# Nanobody swaps against a helix-turn-helix regulator

The target is a helix-turn-helix transcriptional regulator from Pseudonocardiaceae, possibly one domain of it: MDPQGVMEDDRVRALLRALVRRVHELGPSGGVPLLDTEELGVRCLLLPMNPEPVDVLSPREREIARMVGLGHTNKMIAAVLEISLYTVSTHLRRIFAKLDVSTRAAMVAVLSDNHGLPKSG

The starting nanobody binder, numbered sequentially like the target: EVQLQESGGGLVQAGGSLRLSCAASGSARRSGYSGWYRQAPGKQREVVAVILKNGNEFYVDSVKGRFTISRDNAKNTVYLQMNSLKPEDTAVYYCNVFLRGYYYHQEWGKGTLVTVSS

Every structure and outcome here is computed, and none has been confirmed by experiment.

## Round 1: lysine in place of Arg100

In the starting design, our first template, Arg100 of the CDR3 loop forms a salt bridge with target Glu82. The swap is predicted to be harmless, and the template stands. Lysine keeps the charge but loses the bridge, which therefore seems dispensable.

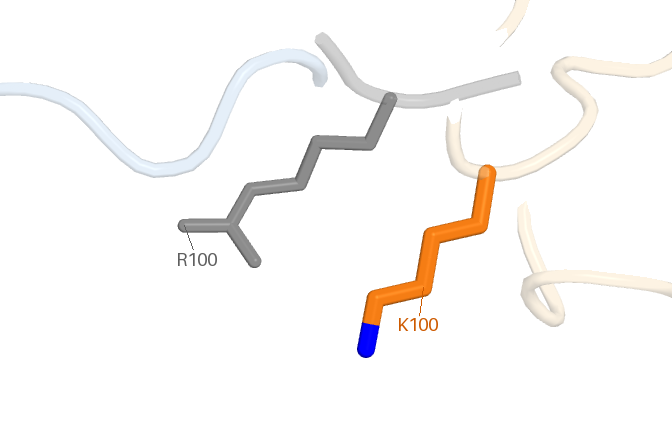
Lysine in place of Arg100, with the old side chain gray, the new one orange, and no target residue (otherwise blue) near enough to draw. In every panel, a dashed line is a polar contact in that particular model; the discussion ignores those that don't recur across predictions.

## Round 2: phenylalanine in place of Tyr102

Tyr102, in CDR3, grazes target Glu63. The variant scores level with the template and is set aside. Phe102 finds no lasting partner, and binder Arg45 leaves target Leu70. The tyrosine hydroxyl apparently contributes little.

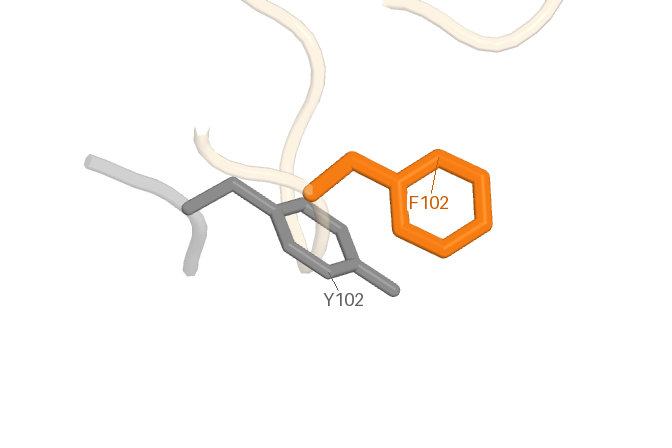
Phenylalanine in place of Tyr102, with no target residue in range.

## Round 3: isoleucine in place of Tyr33, glutamine in place of Phe98

Tyr33 in CDR1 rests against target Val80, while Phe98 in CDR3 has no regular partner. This pair comes out behind in the prediction and is dropped. The model cannot place the binder reliably, leaving no contacts to explain why.

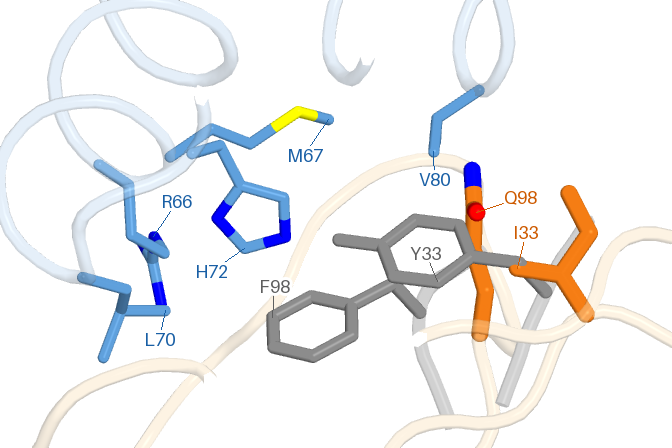
The swaps at 33 and 98, with target Arg66, Met67, Leu70, His72 and Val80.

## Round 4: isoleucine in place of Phe98, glycine in place of Tyr103

Both lie in CDR3, where Phe98 is unengaged and Tyr103 leans on target Pro59. The prediction hardly changes, so neither is kept. The binder repositions, with Ile98 against target Met67 and Val80 and Gly103 skimming target Arg66. The new hydrophobic contact may offset the lost ring.

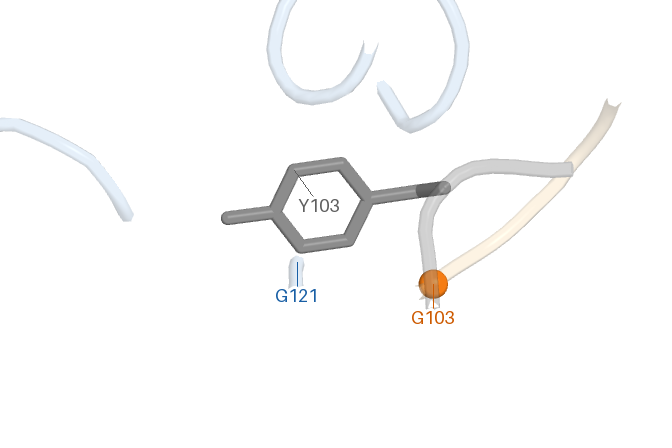
Glycine in place of Tyr103, with target Gly121.

## Round 5: phenylalanine in place of Leu52, tyrosine in place of Leu99

Leu52 in CDR2 covers target Ala79 and Val80; Leu99 in CDR3 makes no consistent contact. The variant scores far below the template and is discarded. No trustworthy binding arrangement emerges. A ring at 52 may crowd that patch, though Tyr99 could equally be responsible.

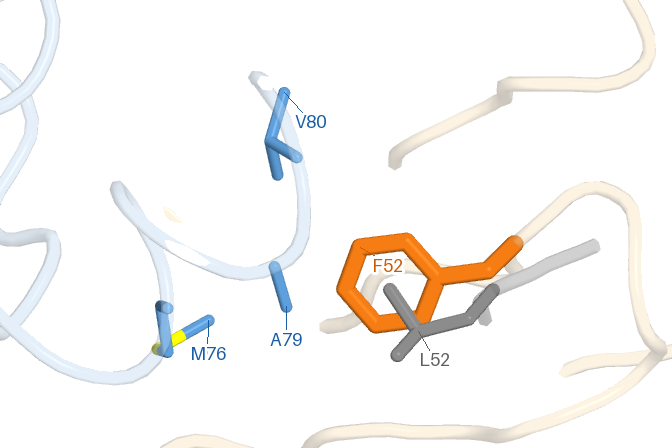
Phenylalanine in place of Leu52, with target Met76, Ala79 and Val80.

## Round 6: leucine in place of Tyr104, tryptophan in place of Gln106

Neither original CDR3 residue holds on to the target. Together the swaps come out ahead in the prediction, giving a new template.

Leu104 lies against target Arg66 and makes backbone hydrogen bonds to it and target Glu63, while Trp106 just reaches Arg66. Binder His105 also bonds to Arg66 through its backbone, Phe98 meets target Val80, and Arg100 loses its salt bridge. The loop probably settles better along the target helix, though neither swap can take sole credit.

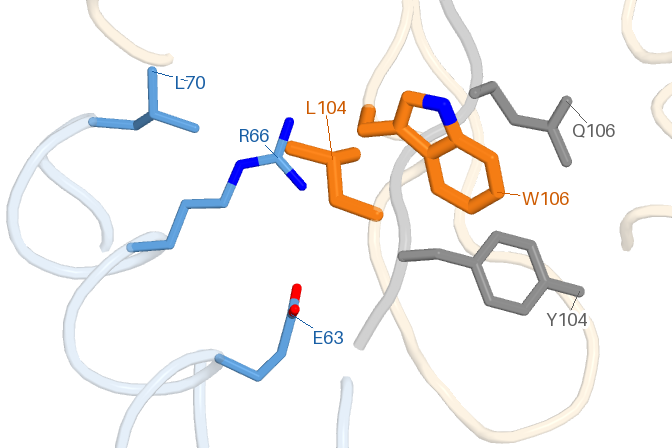
The swaps at 104 and 106, with target Glu63, Arg66 and Leu70.

## Round 7: tryptophan in place of Leu52, glutamate in place of Trp106

Leu52 sits on target Ala79 and Val80, and Trp106 brushes target Arg66. The pair is predicted to be very harmful and is abandoned. The binder's placement becomes uncertain. Crowding at 52 would fit round 5 too, but again a second swap clouds the inference.

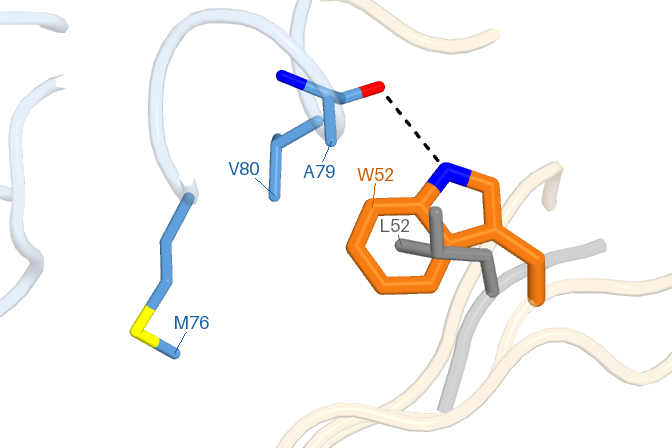
Tryptophan in place of Leu52, with target Met76, Ala79 and Val80.

## Round 8: alanine in place of Val50, tryptophan in place of Tyr59

In CDR2, Val50 lightly contacts target His72 and Val80, and Tyr59 grazes target Met76. The variant scores below the template, which stays.

The binder moves: Ala50 only skims Met76, and Trp59 has no partner. Binder Tyr33 switches its hydrogen bond from target Glu82 to His72, and Arg100 regains its bridge, but Leu104 and His105 lose their bonds to target Arg66. Perhaps the new seating fits less well overall.

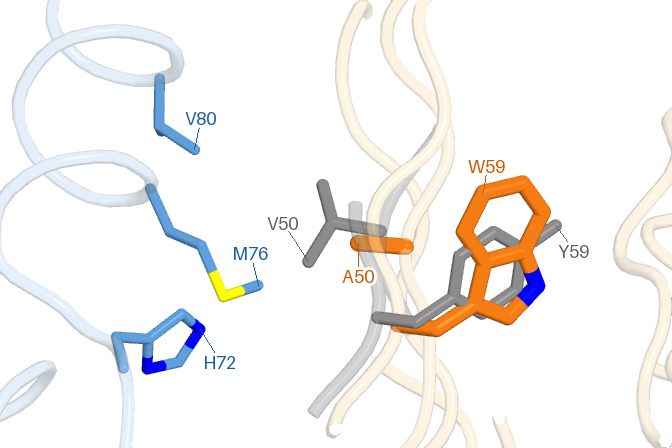
The swaps at 50 and 59, with target His72, Met76 and Val80.

## Round 9: aspartate in place of Tyr33, proline in place of Gly101

Tyr33 hydrogen-bonds to target Glu82, and Gly101 in CDR3 just reaches target Arg60. These swaps come out far behind in the prediction and are not kept. The model finds no dependable complex. Aspartate may repel Glu82, or proline may restrict the loop's backbone.

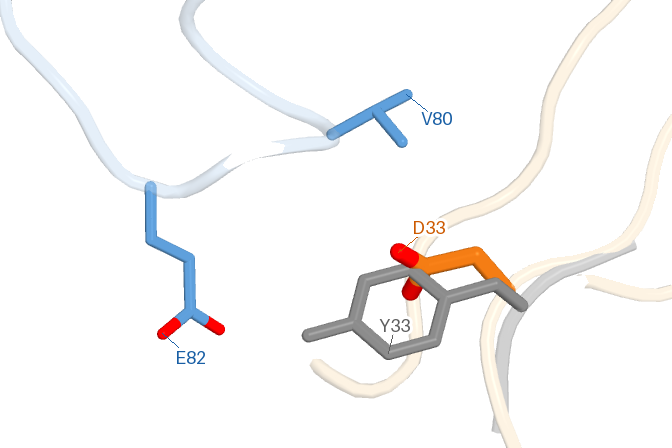
Aspartate in place of Tyr33, with target Val80 and Glu82.

## Round 10: phenylalanine in place of Tyr59, histidine in place of Tyr103

Tyr59 and Tyr103 make glancing contact with target Met76 and Glu63, respectively. The change is predicted to be neutral, leaving the template as it was. Phe59 still grazes Met76 and His103 sits more firmly on Glu63, suggesting that both sites tolerate other rings.

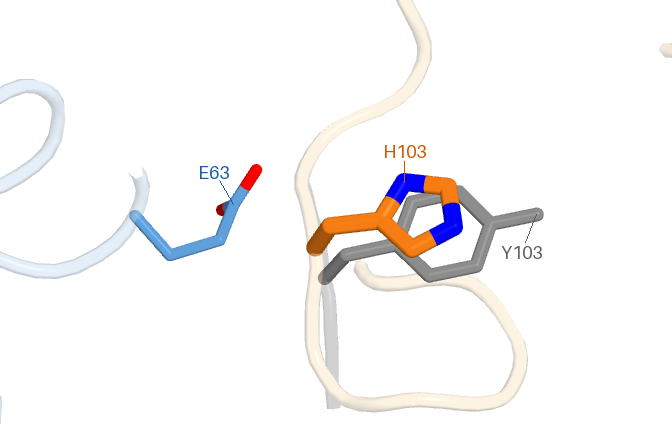
Histidine in place of Tyr103, with target Glu63.

## Round 11: phenylalanine in place of Leu104

Leu104 rests on target Arg66, with backbone bonds to it and target Glu63. Phenylalanine scores about the same and is not adopted. It still contacts Arg66, but the backbone bonds from binder 104 and 105 vanish, so they may be less important than they look.

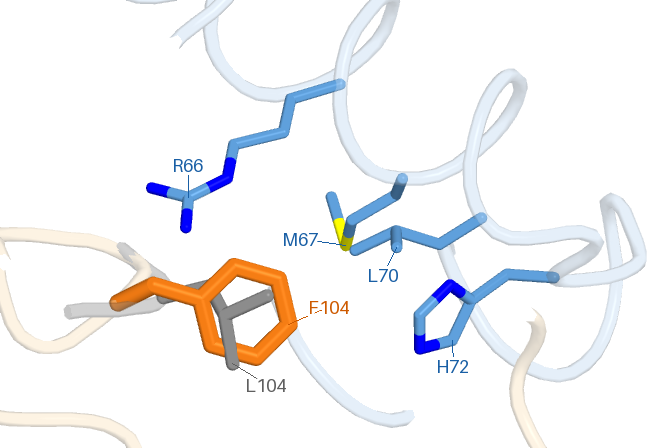
Phenylalanine in place of Leu104, with target Arg66, Met67, Leu70 and His72.

## Round 12: arginine in place of Tyr102

Tyr102 now lies against target Glu82 and hydrogen-bonds to it. The prediction is essentially unmoved, and tyrosine stays. Arg102 forms no salt bridge. Binder Leu104 and His105 release target Arg66, while Tyr103 gains target Pro59 and Trp106 gains target Leu70, plausibly an even trade.

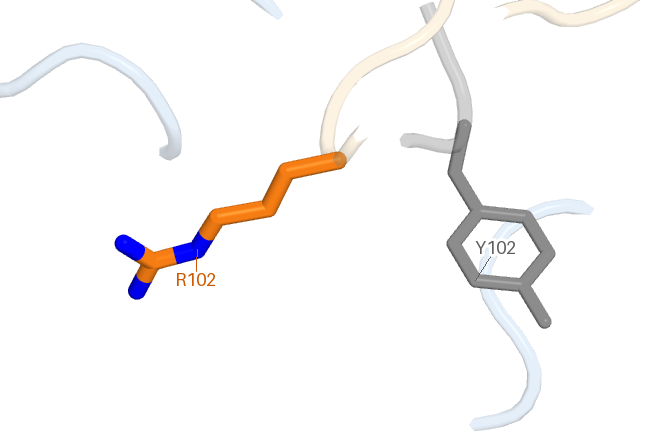
Arginine in place of Tyr102, with no target residue in range.

## Round 13: glutamate in place of Lys53, leucine in place of Trp106

Lys53 in CDR2 brushes target Glu82, as Trp106 does target Arg66. Predicted to be harmless, the pair is not carried forward. Glu53 has no partner, Leu106 still skims Arg66, and binder Leu104's packing there is lost. These contacts probably carry little weight.

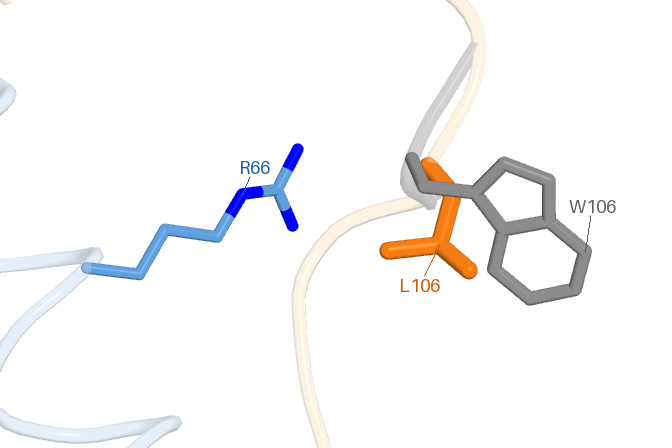
Leucine in place of Trp106, with target Arg66.

## Round 14: methionine in place of Phe98, alanine in place of Leu104

Phe98 nestles against target Met67 and Val80, while Leu104 engages target Glu63 and Arg66. The variant roughly ties with the template, which is retained. Met98 keeps Val80, Ala104 only grazes Glu63, and binder His105 releases Arg66. Arg100's restored bridge and Trp106's contact with target Leu70 may compensate.

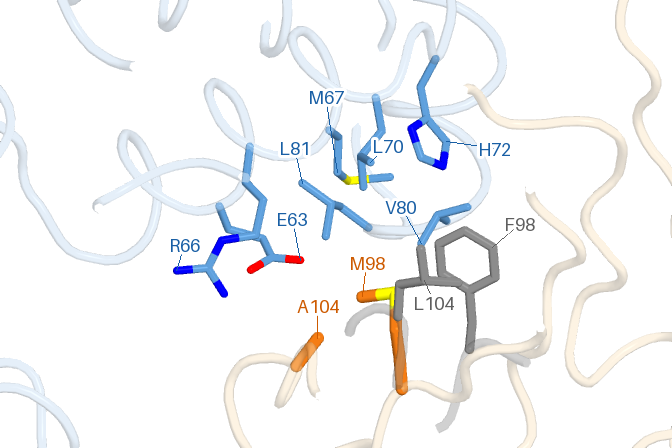
The swaps at 98 and 104, with target residues including Glu63, Arg66, Met67 and Val80.

## Round 15: valine in place of Leu52

Leu52 covers target Ala79 and Val80. This swap is predicted to be helpful and joins the template. Valine keeps both partners, and binder Tyr33 now leans on target Glu82, although Leu104 and His105 let go of target Arg66. A compact hydrophobic side chain likely fits this patch best, consistent with rounds 5 and 7.

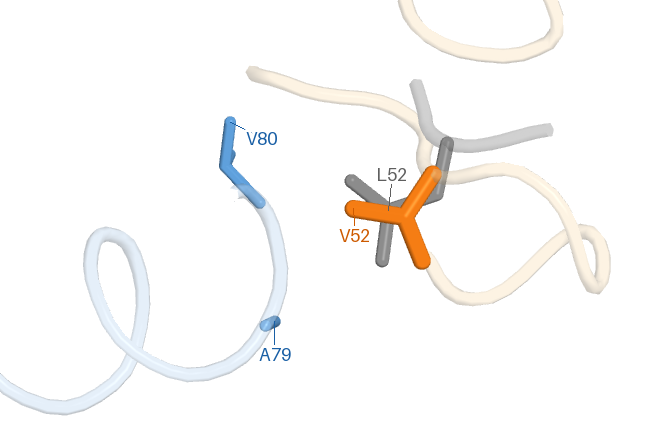
Valine in place of Leu52, with target Ala79 and Val80.

## Round 16: serine in place of Tyr33, valine in place of His105

Tyr33 contacts target Val80 and Glu82, hydrogen-bonding to the latter; His105 is currently unengaged. The pair scores above the template and replaces it. Ser33 only grazes Val80, Val105 has no partner, and binder Phe58 leaves target Lys75. The contacts do not explain this gain.

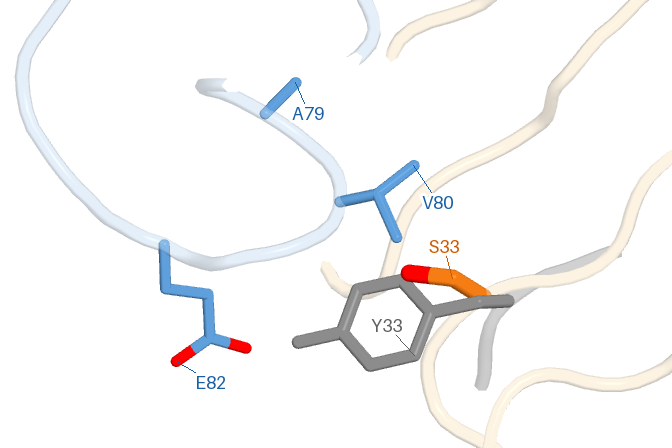
Serine in place of Tyr33, with target Ala79, Val80 and Glu82.

## Round 17: glycine in place of Tyr103

Tyr103 makes slight contact with target Glu63. Glycine comes out ahead in the prediction and is kept.

It still skims Glu63, but the binder reseats. Ser33 settles onto target Val80, and the backbones of Leu104 and Val105 bond to target Arg66. Leu104 leaves target Val80 and Leu81, and Trp106 leaves target Leu70. Glycine's flexibility may let the loop fit better. Round 4 paired this swap with Ile98 on another template without gain, so context seems to matter.

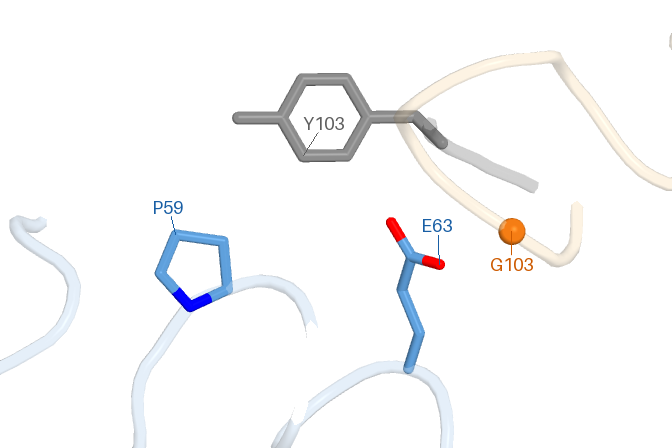
Glycine in place of Tyr103, with target Pro59 and Glu63.

## Round 18: alanine in place of Ser31

Ser31 in CDR1 has no lasting target contact. The swap makes no appreciable difference to the prediction and is left out. Alanine is equally unengaged, which probably explains why.

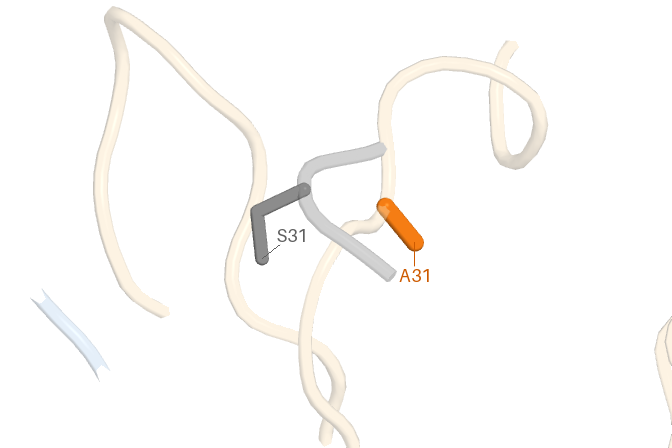
Alanine in place of Ser31, with no target residue in range.

## Round 19: leucine in place of Gly32, tryptophan in place of Leu99

Neither Gly32 in CDR1 nor Leu99 in CDR3 engages the target. The pair is predicted to be harmful and is rejected. The replacements find no partners, while binder Ser33 loses target Val80 and Leu104 and Val105 lose their bonds to target Arg66. Added bulk may distort the loops.

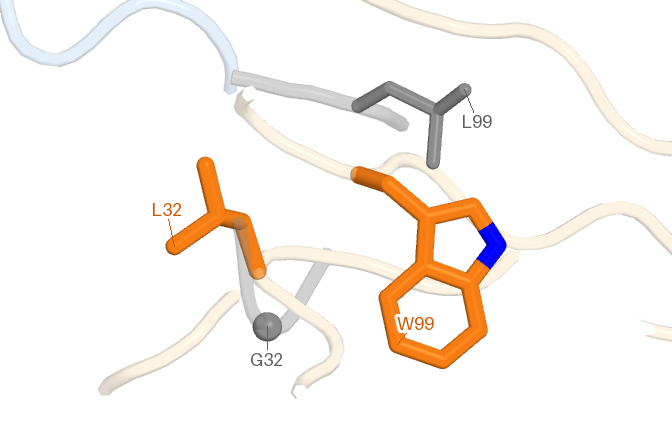
The swaps at 32 and 99, with no target residue in range.

## What this target wants

The best design comes from round 17 and carries Ser33, Val52, Gly103, Leu104, Val105 and Trp106. It scores far above the start, with a confidently predicted interface.

Its sequence: EVQLQESGGGLVQAGGSLRLSCAASGSARRSGSSGWYRQAPGKQREVVAVIVKNGNEFYVDSVKGRFTISRDNAKNTVYLQMNSLKPEDTAVYYCNVFLRGYGLVWEWGKGTLVTVSS

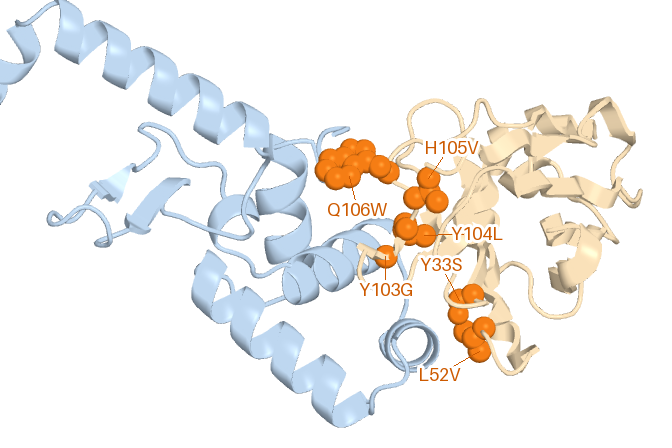
The final complex, target pale blue and binder pale orange, with changed side chains as orange spheres.

The predictions favor a largely hydrophobic interface. Binder framework residues Tyr37, Arg45 and Trp108 surround target Leu70, Tyr37 hydrogen-bonds to target His72, and Val47 makes a backbone bond with Leu70. These positions were never varied. Binder Phe58, also unvaried, covers target Lys75, Met76 and Ala79.

Around target Val80, the predictions favor compact valine at binder 52, a hydrophobic residue at 98, and serine at 33, tested only alongside Val105. In CDR3 they favor glycine at 103, with the backbone of 104 to 106 bonding to target Arg66; side chains at 104 and 106 appear fairly forgiving. A salt bridge to target Glu82 seems unnecessary.

The predictions discourage aromatic rings at binder 52 or 99, isoleucine or aspartate at 33, glutamine at 98, proline at 101, glutamate at 106, leucine at 32, and Ala50 with Trp59. Each was tested only within a pair, so individual blame remains uncertain.